# Substitutions in a nanobody against a Flavobacteriaceae endonuclease

A surface that mixes hydrophobic side chains with clusters of positive charge poses a double problem. A binder must cover the nonpolar groups closely while accommodating charges that are costly to remove from water. The site considered here, on an endonuclease from Flavobacteriaceae, placed hydrophobic strand residues beside helices rich in lysine and arginine.

Target sequence, possibly a single domain of the protein: MKKSHVYFMTNKNNTVIYIGVTANLLKRVYEHKTKKYKSAFTSKYNCDKLVYFEEYSDITQAITREKQLKAGNRKKRKV

Starting nanobody, 120 residues: QVQLQESGGGLVQPGGSLRLSCTASESLFDDDYLGWYRQISGKERELVARIEIKDGSTDYSDSVKGRFTITRDNTKNTVYLQMNSLKRGDTAVYYCNAERLVNNFIDEIWGQGTQVTVSS

In silico complex, binder last:
Amino acid sequence: MKKSHVYFMTNKNNTVIYIGVTANLLKRVYEHKTKKYKSAFTSKYNCDKLVYFEEYSDITQAITREKQLKAGNRKKRKV
Amino acid sequence: QVQLQESGGGLVQPGGSLRLSCTASESLFDDDYLGWYRQISGKERELVARIEIKDGSTDYSDSVKGRFTITRDNTKNTVYLQMNSLKRGDTAVYYCNAERLVNNFIDEIWGQGTQVTVSS
């Protein structure tokens, strides 16, 4: 059974953070490090350092967690 | 929260044209990107075209260069994808996407998708 992850990527200076969800953490991190999607913001801001992850048995739980984290980030913008 | 609403998908014959629209529910920041991805059945979602809101800089996948054009109307918070010379291989669900930086976090926003079918 395949585990799912919520994960954080950041740049060298820890100034820009990407939050993602994946069913294949190693592949996804490799894609970030090699800039597979050159036009994505993670490539623009060089977010190629994995600094945190949470493991879930169900992708739906990981997606729910991702949404909670992203909603909190948007609220902080208004403060 | 920004929400994206797509329209303009449908059924078209090979060689035909369609125009997709995507409207953001609020104004985007200058450094934000708005664009289109597609998911061909059985494949990963892939970039089609995107445009930077500030300066109108565009990026296209090789598979659509010369056939598709992305344009913007910042007064309507809308981008358009003009799709010409459509091929059966362009059949996919097309998703509008925005990328932005919010409180030092990269924020990705997706539309629900619109089906484009190229078939005779």

All structures and outcomes below were computational predictions, not laboratory measurements. Numbering is sequential along each chain and follows no antibody convention.

Initially, the nanobody's third binding loop, CDR3, formed backbone hydrogen bonds with target I17 through N104 and I106, while CDR1, CDR2 and the framework touched the target nearby. Each variant was built on and compared with the baseline, the best design up to that point, and its substitutions were kept only if it did better.

## E108Q

E108Q, in CDR3, was predicted to diminish binding. The glutamate had rested against target Y18 and formed a hydrogen bond with it. Glutamine is similar in size but uncharged, so it may have been a weaker partner for the tyrosine hydroxyl. The variant could not be placed reliably on the target, which left that explanation uncertain.

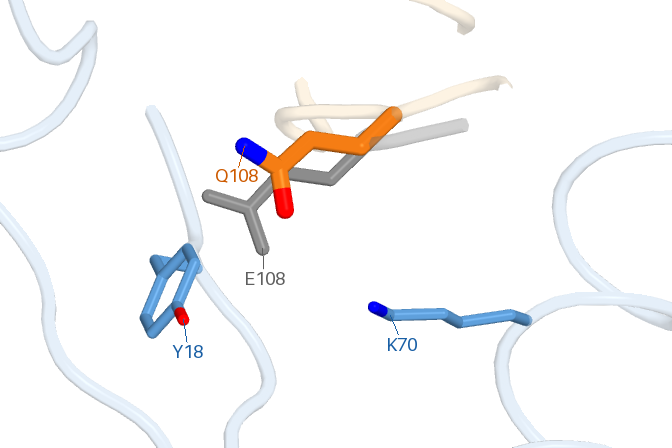
E108Q near target Y18 and K70, with the old side chain in gray, the new one in orange and target residues in blue. Here and below, any dashes link polar atoms that lie close in one sampled model; only those that persist from model to model count as bonds in the text.

## D32K and N103E

Predicted affinity was lower with D32K and N103E. In CDR1, D32 had only grazed target F41. In CDR3, N103 had hydrogen-bonded to the backbone of target N73 and lain against K76 and R77. Glutamate might seem suited to those basic neighbors, but it cannot donate a hydrogen bond as asparagine can. No dependable binding geometry emerged, and the two effects could not be separated.

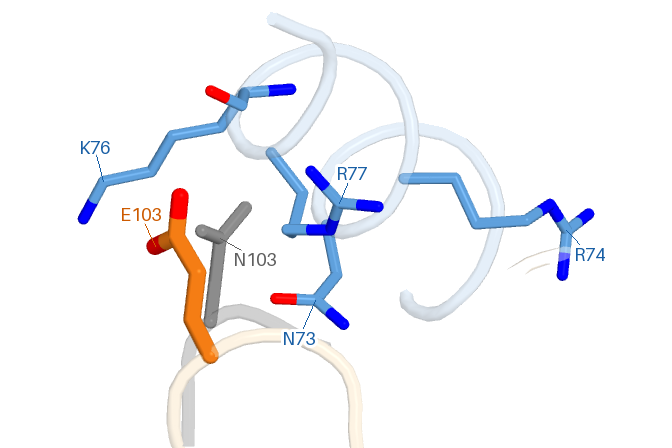
N103E beside target N73, R74, K76 and R77.

## L101T

Replacing CDR3 residue L101 with threonine was computed to be unfavorable. The leucine had packed against target V16, and without it the model settled on no clear complex. A shorter, more polar side chain probably covered the valine less well.

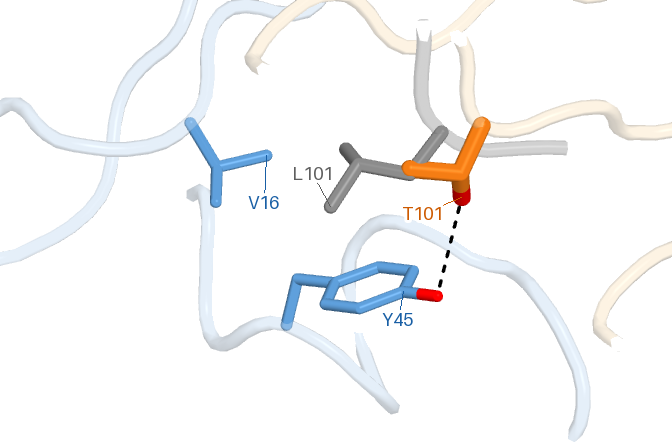
L101T with target V16 and Y45.

## R100F and E108Q

Together, R100F and E108Q were predicted to improve binding, and this variant became the baseline. In CDR3, R100 had put a positive charge close to target R77, whereas phenylalanine packed against that arginine. Binder F29 and D32 also engaged R77, through packing and a salt bridge, and binder Y33 reached target A40.

Q108 gave up the contacts with target Y18 and only brushed R74, while binder R50 lost its hydrogen bond to the target S39 backbone. Since E108Q alone had been unfavorable, relief of charge repulsion by R100F was the likelier source of the gain.

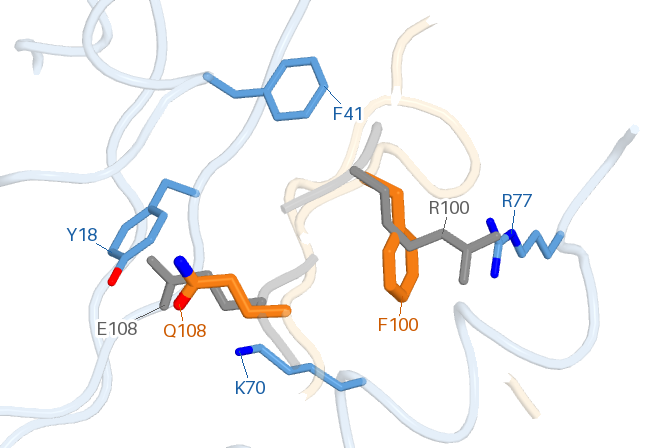
R100F and E108Q with target Y18, F41, K70 and R77.

## R50D and D107E

The combination of R50D and D107E was predicted to impair binding severely, and gave no trustworthy pose. R50, in CDR2, had packed against target A40, a nonpolar contact that a short carboxylate would serve poorly. D107, in CDR3, had formed salt bridges with target K70 and R74. Glutamate kept the charge but added a methylene group, perhaps misplacing it. Either change could have been responsible.

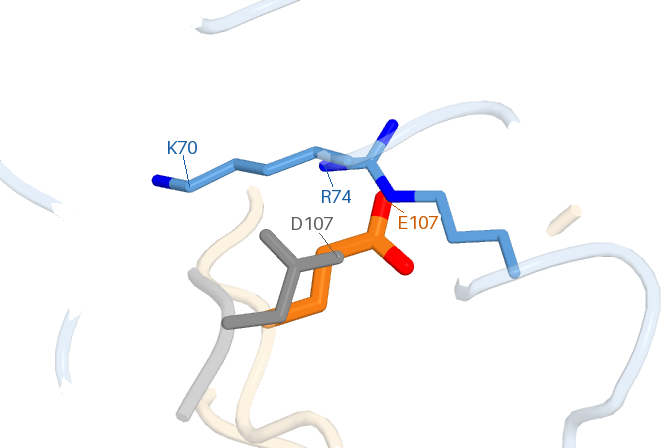
D107E near target K70 and R74, with the variant overlaid on the baseline pose.

## R50W

Predicted affinity was much higher with R50W, which was carried into the baseline. Both side chains packed against target A40, but tryptophan offered a broad, uncharged ring that plausibly suited the alanine better and removed a positive charge facing a basic protein.

Other contacts adjusted too. In the framework, binder E44 gained a salt bridge with target R28, and binder L47 met target S39. Binder L101 regained contact with target V16, while I106 lost its contact with target T42.

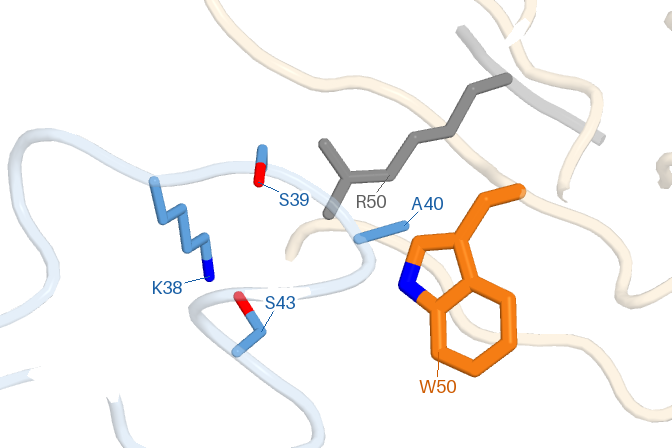
R50W beside target K38, S39, A40 and S43.

## Y33W and F100Y

Y33W with F100Y was computed to be strongly unfavorable. Y33, in CDR1, had covered target A40 and F41 and hydrogen-bonded to K44, while binder F100 lay against target R77. Both positions stayed aromatic, yet the binder's placement became uncertain. Tryptophan's bulk, its lack of a hydroxyl, or the new hydroxyl at position 100 could each have mattered.

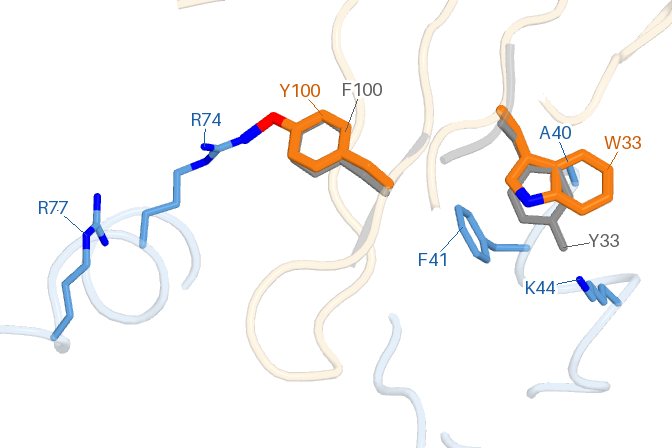
Y33W and F100Y with target A40, F41, K44, R74 and R77.

## Y33N and L101N

Introducing Y33N and L101N was predicted to diminish binding greatly. The tyrosine and leucine had both touched target F41, with the former also covering A40 and the latter V16. Two small amides probably could not replace that hydrophobic surface, although no reliable complex was available to show it.

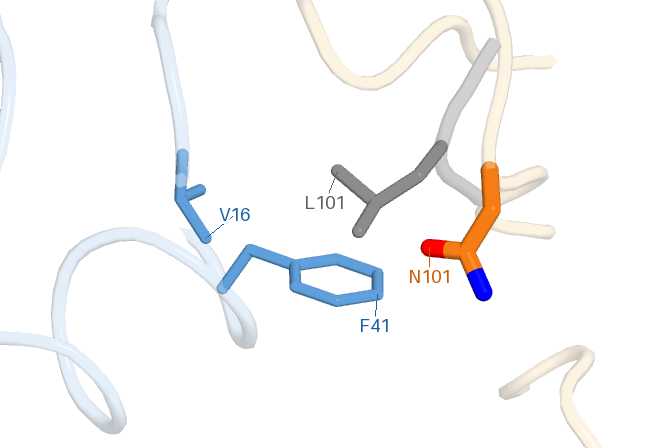
L101N near target V16 and F41, with the variant superimposed on the baseline pose.

## I106W

Predicted affinity fell sharply with I106W. The CDR3 isoleucine had packed against target V16, I17, Y18 and F41. Tryptophan preserved the backbone hydrogen bond with I17 and the contacts with Y18 and F41, but no longer packed against V16 or I17, suggesting a poor fit along the strand.

Binder Y33 also lost target F41, and binder E44 moved away from both target R28 and the like-charged E31. A salt bridge gained between binder D107 and target K70 did not compensate.

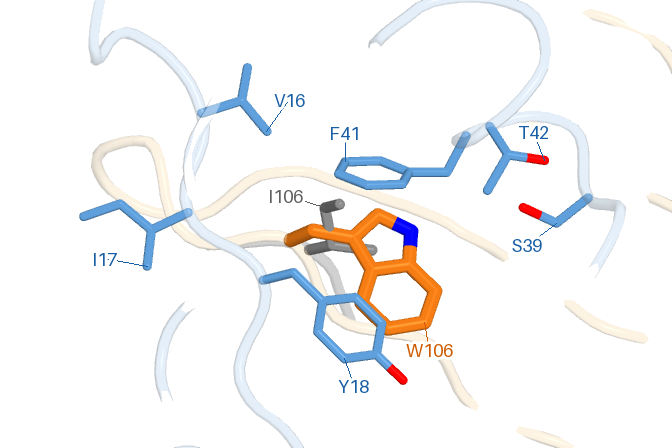
I106W among target V16, I17, Y18, S39, F41 and T42.

## D31S and D55G

D31S and D55G were predicted to boost binding, and both entered the baseline. D31, in CDR1, had scarcely touched target F41, and serine made no persistent contact. Neither residue at CDR2 position 55 engaged the target steadily.

Binder D32 gained packing against target F41, but binder F29 and D32 lost their interactions with target R77, and binder E99 stopped packing against target S39. These contacts did not explain the gain; an indirect effect on loop shape was possible.

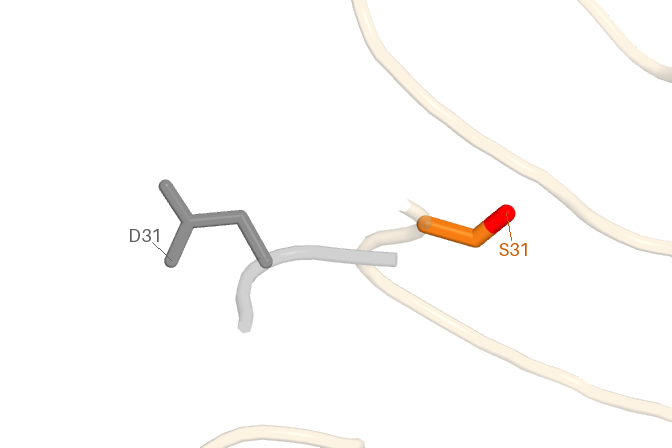
D31S, with the previous binder overlaid on the new pose and no target residue close enough to be drawn.

## N104T and F105A

Pairing N104T with F105A in CDR3 was predicted to impair binding greatly, and the model could not position the binder with confidence. N104 had touched target T15 and paired with the I17 backbone. F105 had spanned target F8, I17, I19 and N73, far more than a methyl group could cover. Lost packing was a plausible cause, though the branched threonine may also have disturbed the backbone pairing.

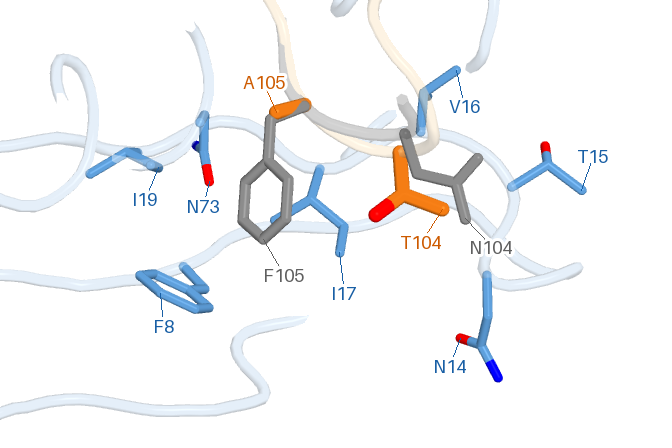
N104T and F105A with target F8, N14, T15, V16, I17, I19 and N73, the variant overlaid on the baseline pose.

## I106F

I106F was computed to be highly unfavorable. Like tryptophan, phenylalanine kept the backbone bond to target I17 and touched Y18 and F41, but lost the packing against V16 and I17. Binder D107 and Q108 gained contacts with target K70 and R74, respectively, while binder E44 and E99 lost polar interactions with target R28 and S39. Hydrophobicity alone seemed insufficient at position 106.

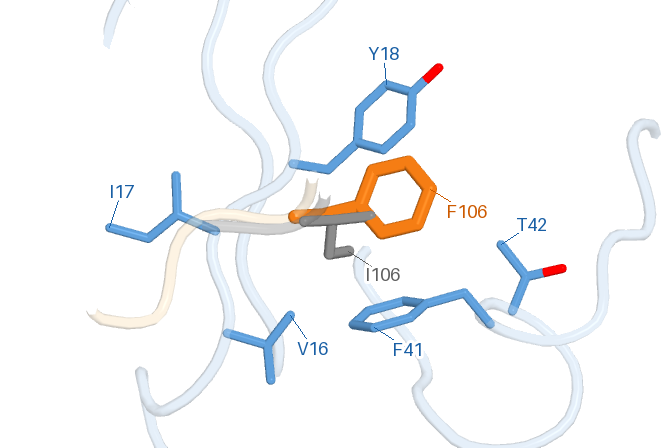
I106F among target V16, I17, Y18, F41 and T42.

## F100V

With F100V, predicted affinity was lower. In this baseline, F100 touched target F41 and R77 only lightly, and valine kept just the faint F41 contact. The ring's reach toward R77 may have helped, but such marginal contacts explained little.

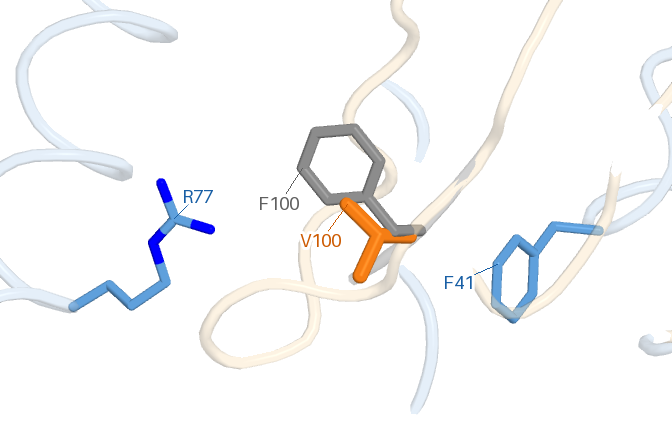
F100V with target F41 and R77.

## L101E and I106M

A large loss of binding was predicted for L101E with I106M, for which no credible pose was found. Both original side chains had packed against target V16 and F41. Glutamate would bring a charge to that nonpolar patch, while methionine would replace a compact, branched shape with a flexible chain. Their separate costs were unknown.

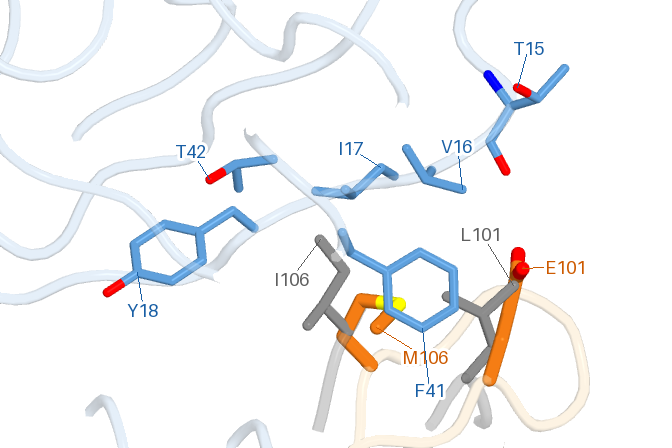
L101E and I106M with target T15, V16, I17, Y18, F41 and T42, the variant superimposed on the baseline pose.

## L101D and F105A

L101D with F105A was computed to be very unfavorable and left the binding geometry unresolved. Aspartate replaced the leucine that had covered target V16 and F41, and alanine replaced the ring against F8, I17, I19 and N73. The pair presumably stripped hydrophobic contact from both sides of the target strand.

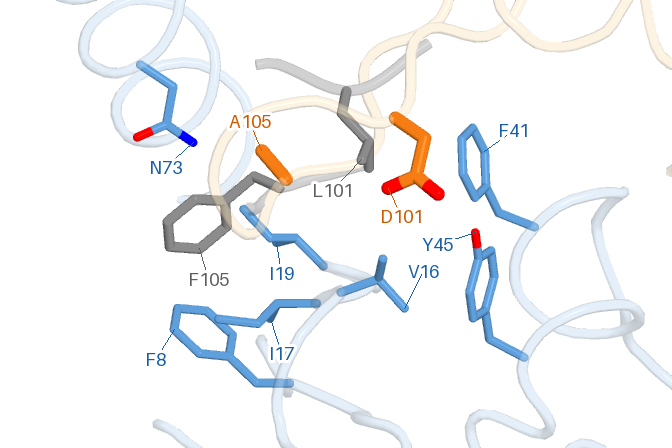
L101D and F105A near target F8, V16, I17, I19, F41, Y45 and N73, with the variant overlaid on the baseline pose.

## N103T and I106M

Predicted affinity was much lower with N103T and I106M. N103 had lightly touched target N73 and K76, and threonine grazed only K76. Methionine kept the backbone bond and the contacts with target Y18 and F41 but, like the aromatic replacements, lost packing against V16 and I17. The binder shifted, and its N104 left target T15. The recurring pattern implicated position 106, without clearing N103T.

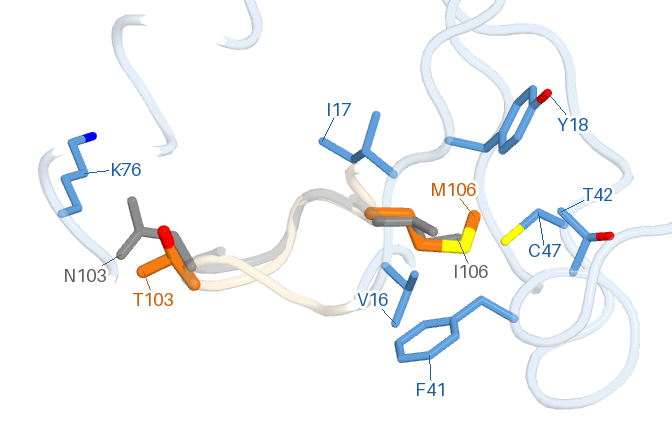
N103T and I106M with target V16, I17, Y18, F41, T42, C47 and K76.

## Y33E and V102P

Y33E and V102P together were predicted to diminish binding drastically, with no well-defined complex. Glutamate put a charge where tyrosine had covered target A40 and F41. V102, in CDR3, had packed against target N73 and R77; proline would restrict the loop and remove a backbone hydrogen-bond donor. Either could have disrupted the fit.

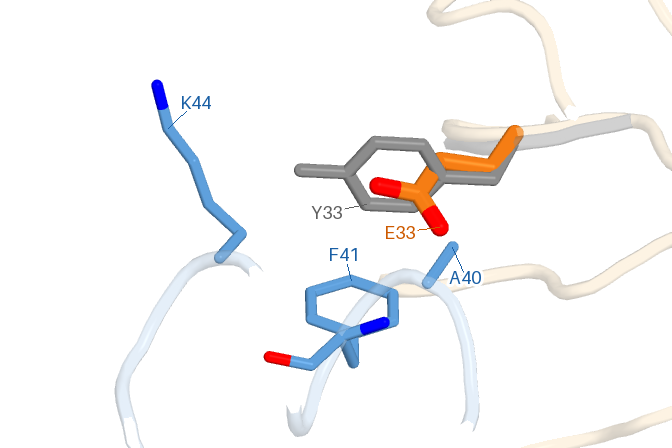
Y33E near target A40, F41 and K44, with the variant laid over the baseline pose.

## F100W and I106W

The substitutions F100W and I106W were predicted to impair binding markedly. W100 only skimmed target R74 and R77, where phenylalanine had skimmed F41 and R77. W106 kept its backbone bond and touched target F41 and Y45, but lost packing against V16, I17 and Y18. Binder D32 and Y33 also left target F41, although binder D107 gained contact with target K70. I106W alone had been strongly unfavorable, and F100W did not rescue it.

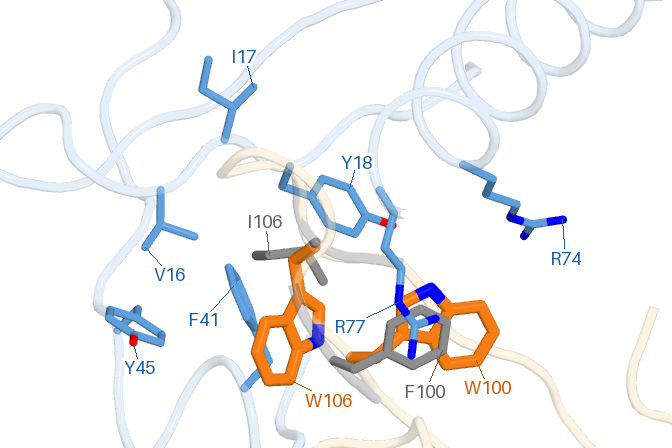
F100W and I106W with target V16, I17, Y18, F41, Y45, R74 and R77.

## The resulting design

The best design carried D31S, R50W, D55G, R100F and E108Q. Its interface was modelled with confidence, and its predicted affinity was far higher than that of the starting nanobody.

Final sequence: QVQLQESGGGLVQPGGSLRLSCTASESLFDSDYLGWYRQISGKERELVAWIEIKGGSTDYSDSVKGRFTITRDNTKNTVYLQMNSLKRGDTAVYYCNAEFLVNNFIDQIWGQGTQVTVSS

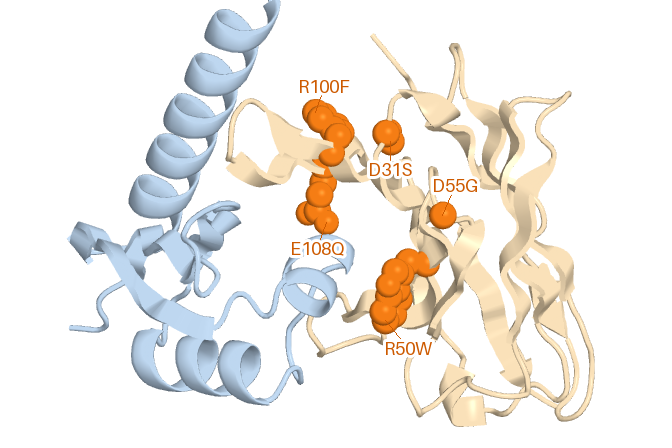
The final complex, with the target in pale blue, the binder in pale orange and side chains that differ from the start as orange spheres.

## What the predictions favored

The predictions favored a CDR3 that paired with the target I17 backbone through N104 and I106 and covered the surrounding hydrophobic surface. The clearest preferences were for branched isoleucine at binder position 106, against target V16, I17, Y18 and F41, and leucine at 101, against V16 and F41. Binder F105 covered target F8, I17 and I19, and binder Y33 covered target A40 and F41, although these two were only ever replaced in combination.

Beside that core, the predictions favored tryptophan at binder position 50, against target A40, and phenylalanine over arginine or valine at 100, near target R77. Polar support came from binder E99, hydrogen-bonded to target S39 and the A40 and F41 backbone, and from salt bridges joining binder D107 to target R74 and binder E44 to target R28.

The changes to avoid, on these predictions, were aromatic or unbranched replacements at position 106, polar or charged residues at 101, loss of the rings at 33 and 105, and positive charge beside target R77.